Designing a Nanobody Against a VOC Domain-Containing Protein

How do we cover exposed aromatic and methionine side chains when charged and polar groups lie right beside them? That is the problem posed by this site on a VOC domain-containing protein. A binder has to shield the greasy parts of these strands and loops from water while offering partners to any polar groups it buries.

Here is the target: MRARRITANLKVADVGAAKNFYSDYLGLSTEEFNMGWVARYTSPDTGANVQLVTHDATAAEDSVISVHTDDVDGAYEEARRLGYEIVHPITTEEWGVRRFLVRAPDGNVVNIVRHRD

And here is our starting nanobody: EVQLVESGGGLVQPGRSLTLSCAASGFTVSNFYMGWYRQAPGKQRELVAAIYRGTIYYADSVKGRFTISRDNAKNSIYLQMNSLRPEDTALYYCARGNGGAFTIYEFVWGQGTQVTVSS

Computed backbone of the complex, before any changes:
Amino acid sequence: MRARRITANLKVADVGAAKNFYSDYLGLSTEEFNMGWVARYTSPDTGANVQLVTHDATAAEDSVISVHTDDVDGAYEEARRLGYEIVHPITTEEWGVRRFLVRAPDGNVVNIVRHRD
Amino acid sequence: EVQLVESGGGLVQPGRSLTLSCAASGFTVSNFYMGWYRQAPGKQRELVAAIYRGTIYYADSVKGRFTISRDNAKNSIYLQMNSLRPEDTALYYCARGNGGAFTIYEFVWGQGTQVTVSS
Repeated sequence: MRARRITANLKVADVGAAKNFYSDYLGLSTEEFNMGWVARYTSPDTGANVQLVTHDATAAEDSVISVHTDDVDGAYEEARRLGYEIVHPITTEEWGVRRFLVRAPDGNVVNIVRHRD
Repeated sequence: EVQLVESGGGLVQPGRSLTLSCAASGFTVSNFYMGWYRQAPGKQRELVAAIYRGTIYYADSVKGRFTISRDNAKNSIYLQMNSLRPEDTALYYCARGNGGAFTIYEFVWGQGTQVTVSS
């Protein structure tokens, strides 16, 4: 597979309490979205970003990174062929995101995703 | 074609109220992250309020004054703005987040509607 973009998913107890280190000290001052349990903070100058997450409300397990790829189906079949643990089967969400969760051999859970467009 | 059309902006005095509307076409609003954002002159665009499934979020600067809502029958979202202040003066945008909340990488934006709070 080929990763086009990686976003860190940083687990925090509370997004509102945690955000100022990232937004102010790290200069990730653009809050691209916030849903209370997840928010993305991005540098307006560079596009560098992180997501702060209390828990993944859309999956059984939290992922440490989200990896965007153009060929998520090929990535899924390769992960299965190599014997990696599939934590969340490949699914097309109603709003167009196709993704799966895979556990790396080191135990980290990775969200592999492609937008339909 | 996916489109978002904002309306309801205008010039109002401090302390007054406005309701913004965002009519969506080409998709079903209840299936997506939908947000109101605003941009004042010389400032970056900032999140005001968001709704996704059963979850609602407000920026601290508007909590208790602004209310986001969704009308699935009209395929629209709204922003009720009460107790308006000069600091609320901005171009207000409706936005759809592409993807689930955890994986939103792209947004679709409307053209914006101007809100000016001045005496």

All the structures and binding effects that follow are inferred by computation, not measured. Residues are numbered sequentially along each chain, without an antibody numbering scheme.

In the starting model, the binder's CDR1 and CDR2 loops gather around target Phe33, Met35 and Trp95. Its framework meets the stretch from target Ser29 to Asn34, and its CDR3 backbone forms hydrogen bonds with target Arg40, Gln51, Trp95 and His115. Each variant is made from the current lead and compared with it, beginning with this starting design.

Variant 1. Applied to this binder, Ile104→Gly in CDR3 is predicted to be detrimental to binding. The isoleucine rests against target Phe33 and makes a backbone hydrogen bond to Arg40, whereas glycine only grazes target Arg5, Arg40, His68 and His115. Binder Phe102 also loses its backbone bond to target Gln51, so the isoleucine probably helps position the surrounding loop.

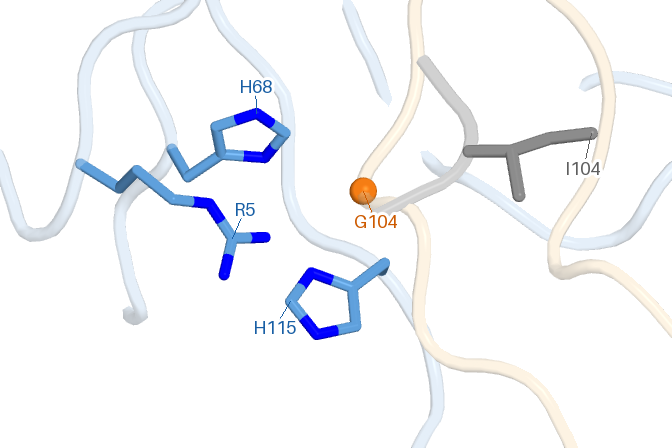
Ile104→Gly near target Arg5, His68 and His115, with the old binder laid onto the new pose, the old side chain gray, the new one orange and target residues blue. Here and below, any dashes link polar atoms that lie close in one sampled model; the text counts only contacts that most of the models share.

Variant 2. The computed binding call for Arg53→Ser in CDR2 is essentially no change. Arginine leans on target Trp95, and serine touches both Trp95 and Glu94. Elsewhere, binder Asn31 reaches target Arg116, and binder Thr103 adds a hydrogen bond to target His115. The extra contacts bring no clear advantage, and we keep arginine.

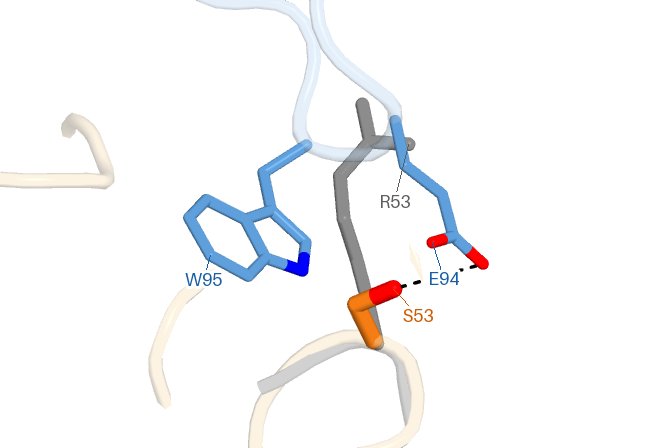
Arg53→Ser beside target Glu94 and Trp95, with the old binder laid onto the new pose.

Variant 3. With Gly99→Ala in CDR3, the binder's predicted hold on the target loosens sharply. The glycine backbone forms a hydrogen bond with target Trp95, but the alanine variant cannot be placed reliably. Perhaps the loop needs a backbone shape that glycine adopts most easily.

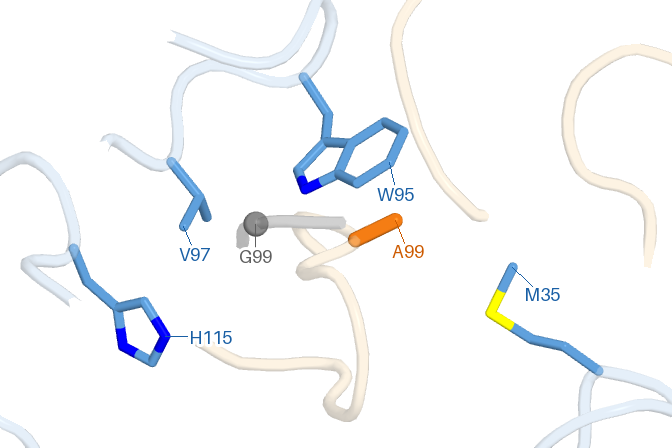
Gly99→Ala with target Met35, Trp95, Val97 and His115.

Variant 4. For Tyr52→Arg in CDR2, the verdict is that modelled binding worsens. The tyrosine ring lies against target Met35 and Trp95, and with arginine no dependable pose emerges. A charged group is plausibly a poor match for these two largely nonpolar neighbours.

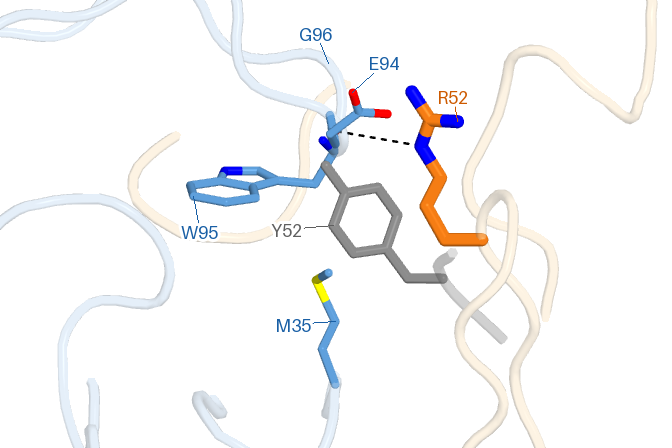
Tyr52→Arg with target Met35, Glu94, Trp95 and Gly96.

Variant 5. Applied together, Phe32→Tyr in CDR1 and Phe107→Val in CDR3 are predicted to be highly detrimental. In the current lead, Phe32 contacts target Trp95 and Phe107 contacts target Phe33. The variant's placement is uncertain. Lost aromatic packing is a reasonable suspect, but this pair alone cannot separate the two mutations.

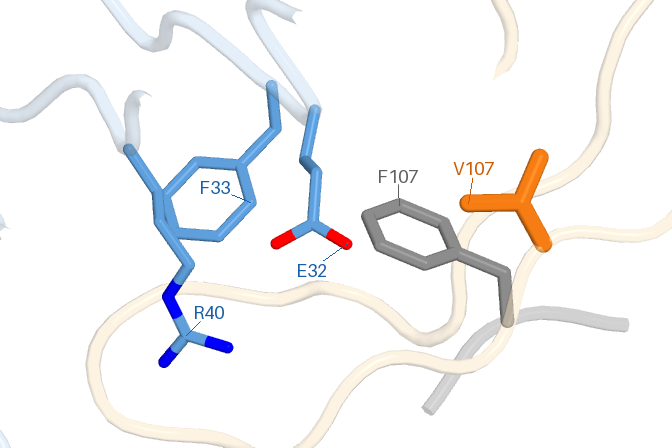
Phe107→Val with target Glu32, Phe33 and Arg40.

Variant 6. The computed call for Asn31→Glu in CDR1 with Ile104→Glu in CDR3 is a large loss. Binder Asn31 only brushes target Glu94 and Trp95, while binder Ile104 covers target Phe33. We get no trustworthy model of the new contacts. Charge repulsion near Glu94, or burial of a carboxylate against Phe33, could contribute.

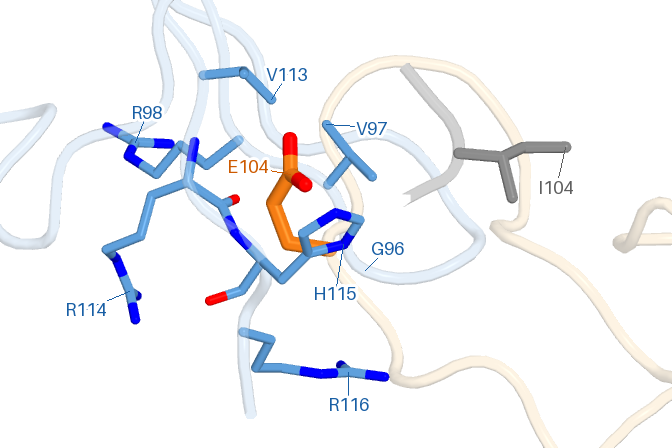
Ile104→Glu, with the variant laid onto the earlier design's pose, showing target Gly96 to Arg98 and Val113 to Arg116.

Variant 7. With Tyr52→Met, the expected hold on the target is about unchanged. Methionine keeps the contact with target Met35 but gives up Trp95, and binder Ala101 comes away from target Trp37. A flexible nonpolar side chain seems an adequate substitute here, though tyrosine stays in the current lead.

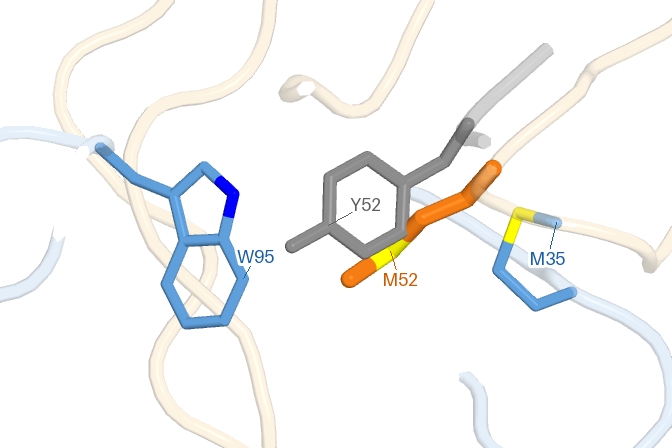
Tyr52→Met beside target Met35 and Trp95.

Variant 8. The verdict on Phe107→Leu is that predicted binding is much worse. Phenylalanine meets the ring of target Phe33, whereas the leucine variant finds no convincing pose. Since leucine is also hydrophobic, the size and flat face of the ring probably matter, which fits variant 5 too. The starting design remains the current lead.

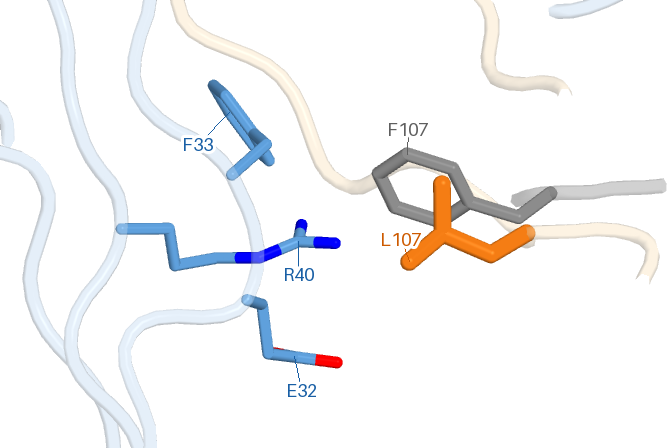
Phe107→Leu with target Glu32, Phe33 and Arg40.

Variant 9. Applied to CDR3, Thr103→Asp is predicted to be beneficial for binding. Threonine sits against target Val113. Aspartate trades that contact for hydrogen bonds to target Ser66 and Asn111, while preserving the backbone bond to His115. Its carboxylate appears to suit those polar side chains, and this variant becomes the current lead.

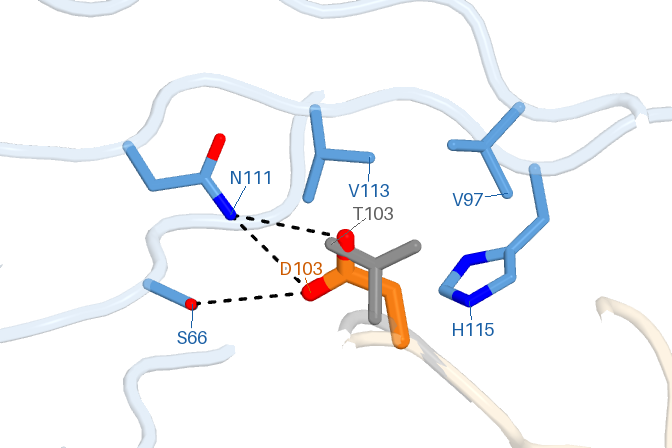
Thr103→Asp among target Ser66, Val97, Asn111, Val113 and His115.

Variant 10. The modelled binding call for Phe32→Tyr with Phe102→Val in CDR3 is a gain. Binder Phe32 has no stable contact in the current lead, and tyrosine forms a hydrogen bond to target Arg116. Valine retains target Trp37, Val53 and the backbone bond to Gln51, but lets go of Asn9 and Asp56. Binder Arg53 also reaches target Glu94, and the backbone of binder Asn98 bonds to target His115. We cannot credit either mutation alone, and both carry forward.

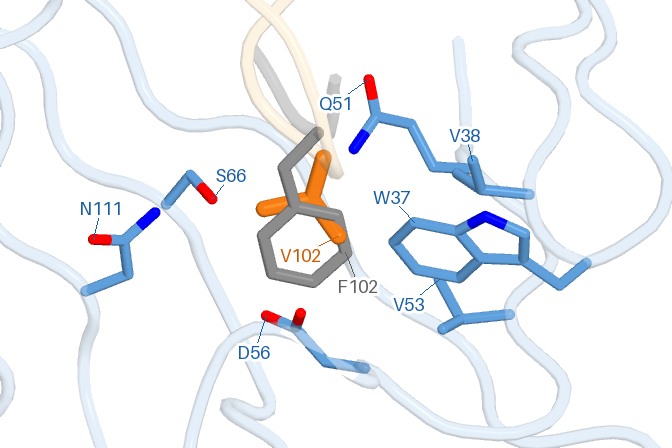
Phe102→Val with target residues including Trp37, Gln51, Val53 and Asp56.

Variant 11. With Tyr57→Lys in CDR2, the predicted hold loosens greatly. Tyrosine lies along target Asn34, Met35 and Gly36 and makes a hydrogen bond to Asn34, while lysine merely touches Asn34. Binder Ala101 and Val102 also lose target Trp37, and binder Asp103 loses its backbone bond to target His115. The tyrosine may help seat the whole binder, and it stays.

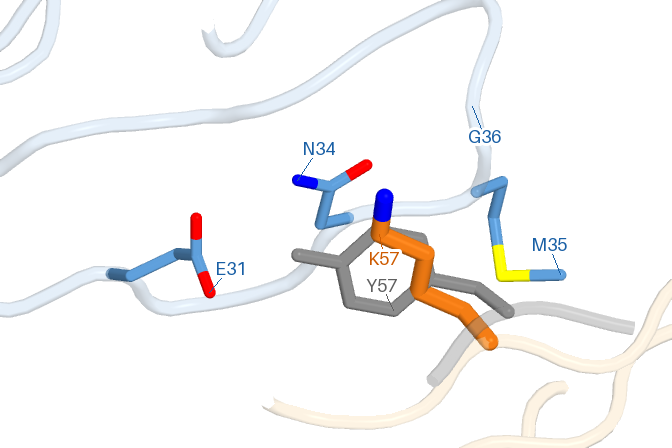
Tyr57→Lys beside target Glu31, Asn34, Met35 and Gly36.

Variant 12. For Tyr52→Phe, the verdict is improved binding in the model. Tyrosine now contacts only target Met35, whereas phenylalanine reaches Trp95 as well. Binder Arg53 shifts from target Glu94 to Trp95, and binder Val102 loses target Val53. Removing the hydroxyl may let the ring settle better between its nonpolar partners. Phe52 joins the current lead.

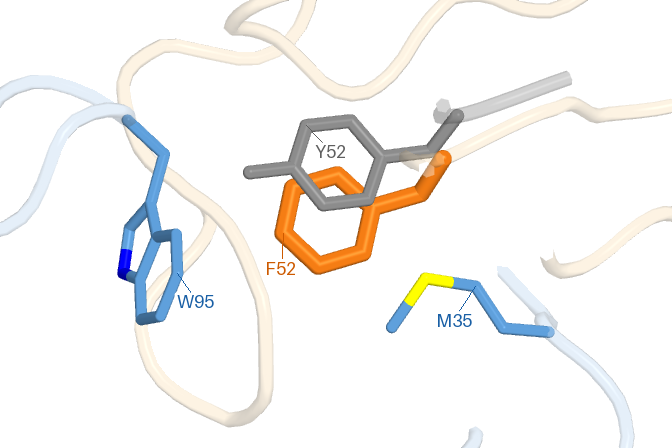
Tyr52→Phe with target Met35 and Trp95.

Variant 13. Applied to CDR2, Thr55→Ser is predicted to be roughly neutral for binding. Threonine touches target Met35, and serine, one methyl group smaller, instead forms a hydrogen bond with target Trp37. The exchange appears to be about even, and threonine remains.

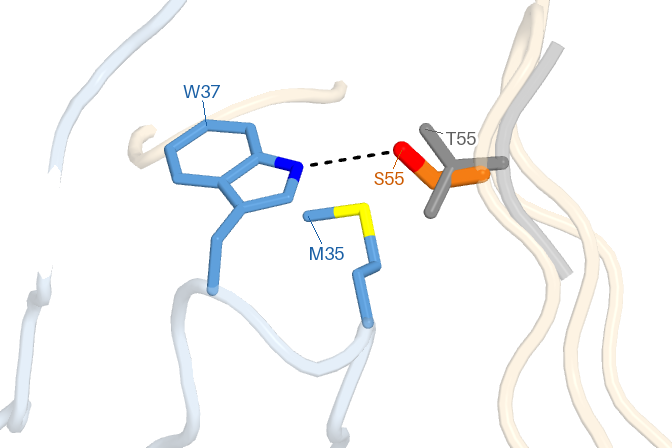
Thr55→Ser near target Met35 and Trp37.

Variant 14. The computed binding call for Tyr32→Ser in CDR1 is a gain. In the current lead the tyrosine rests on target Trp95, while serine makes no lasting contact with the target. The contacts do not explain this result. We carry Ser32 forward.

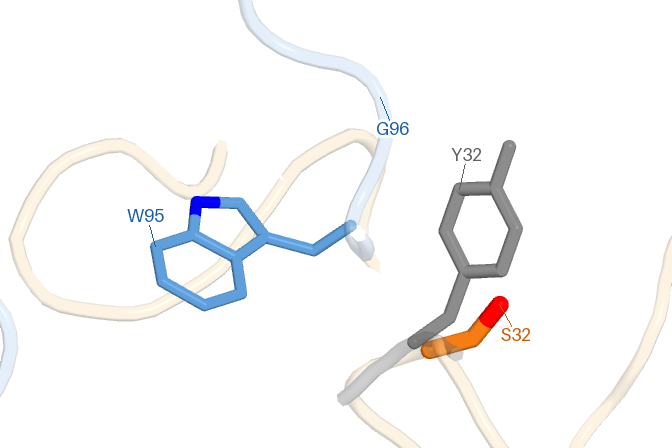
Tyr32→Ser with target Trp95 and Gly96.

Variant 15. With Asp103→Tyr, the modelled hold is essentially unchanged. Aspartate bonds to target Asn111, touches Val113 and makes a backbone bond to His115. Tyrosine loses Asn111 but spreads over target His68, Val97, Val113 and His115, with a hydrogen bond to the last. Broader packing may offset the lost polar contact, so a negative charge does not seem essential. We retain aspartate.

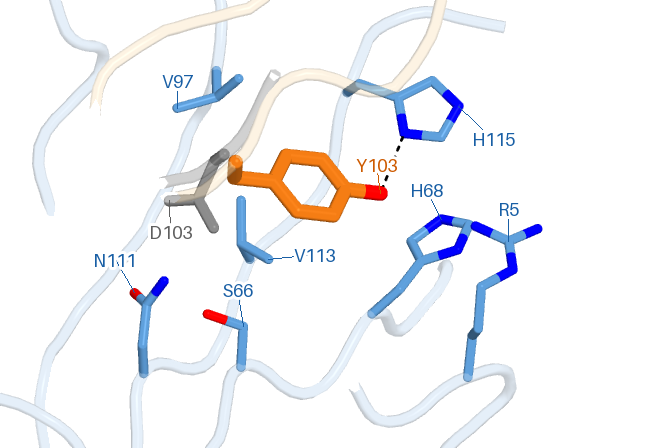
Asp103→Tyr among target residues including His68, Val97, Asn111, Val113 and His115.

Variant 16. The verdict on Gly99→Thr is that predicted binding worsens. Glycine now only skims target Trp95, Val97 and His115, and threonine presses against Trp95. Binder Gly100 gains a backbone bond to target His115, and binder Val102 reaches target Asp56. However, binder Ala101 loses target Trp37, and binder Asp103 loses target Asn111 and Val113. As with alanine, adding a side chain may disturb the loop's shape, and glycine stays.

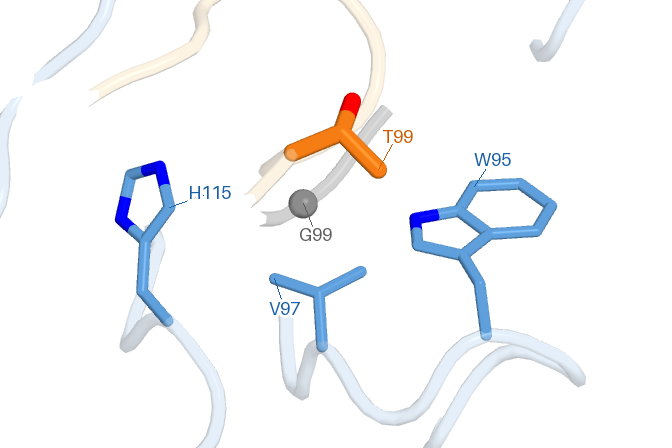
Gly99→Thr beside target Trp95, Val97 and His115.

The best design overall is therefore variant 14, which differs from the start by Phe32→Ser, Tyr52→Phe, Phe102→Val and Thr103→Asp. It ranks far above the start in predicted binding, and its interface is modelled with confidence.

Here is its sequence: EVQLVESGGGLVQPGRSLTLSCAASGFTVSNSYMGWYRQAPGKQRELVAAIFRGTIYYADSVKGRFTISRDNAKNSIYLQMNSLRPEDTALYYCARGNGGAVDIYEFVWGQGTQVTVSS

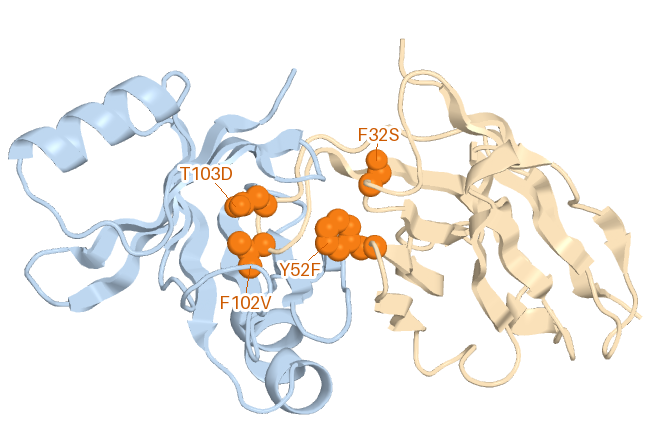
The final complex, with the target pale blue, the binder pale orange and the side chains that differ from the start as orange spheres.

So what does this target want from a binder? Around target Phe33, Met35 and Trp95, the predictions favor nonpolar side chains of the right shape. Binder Phe107 and Ile104 cover target Phe33, helped by binder Tyr33 and Leu47, which remain untested. Binder position 52 does best with phenylalanine spanning target Met35 and Trp95, and position 57 favors tyrosine, which offers both a ring and a hydrogen bond to the loop at target Asn34.

Along CDR3, the predictions favor glycine at position 99 and a backbone that keeps its hydrogen bonds to target Arg40, Gln51 and His115. Binder position 103 is served about equally by aspartate, which bonds to target Asn111, and by tyrosine, which packs more broadly. Valine appears sufficient at binder position 102, against target Trp37, although it is tried only alongside another mutation. In CDR1, a small serine is preferred to tyrosine at position 32.

The predictions argue against putting a positive charge at binder position 52 or 57, swapping the ring at 107 for a smaller aliphatic group, stripping the side chain from 104, or adding one at 99. Glutamates at 31 and 104 together also fare badly. Finally, they favor mutations that leave the rest of the interface largely intact, since a new contact at one position may cost several nearby.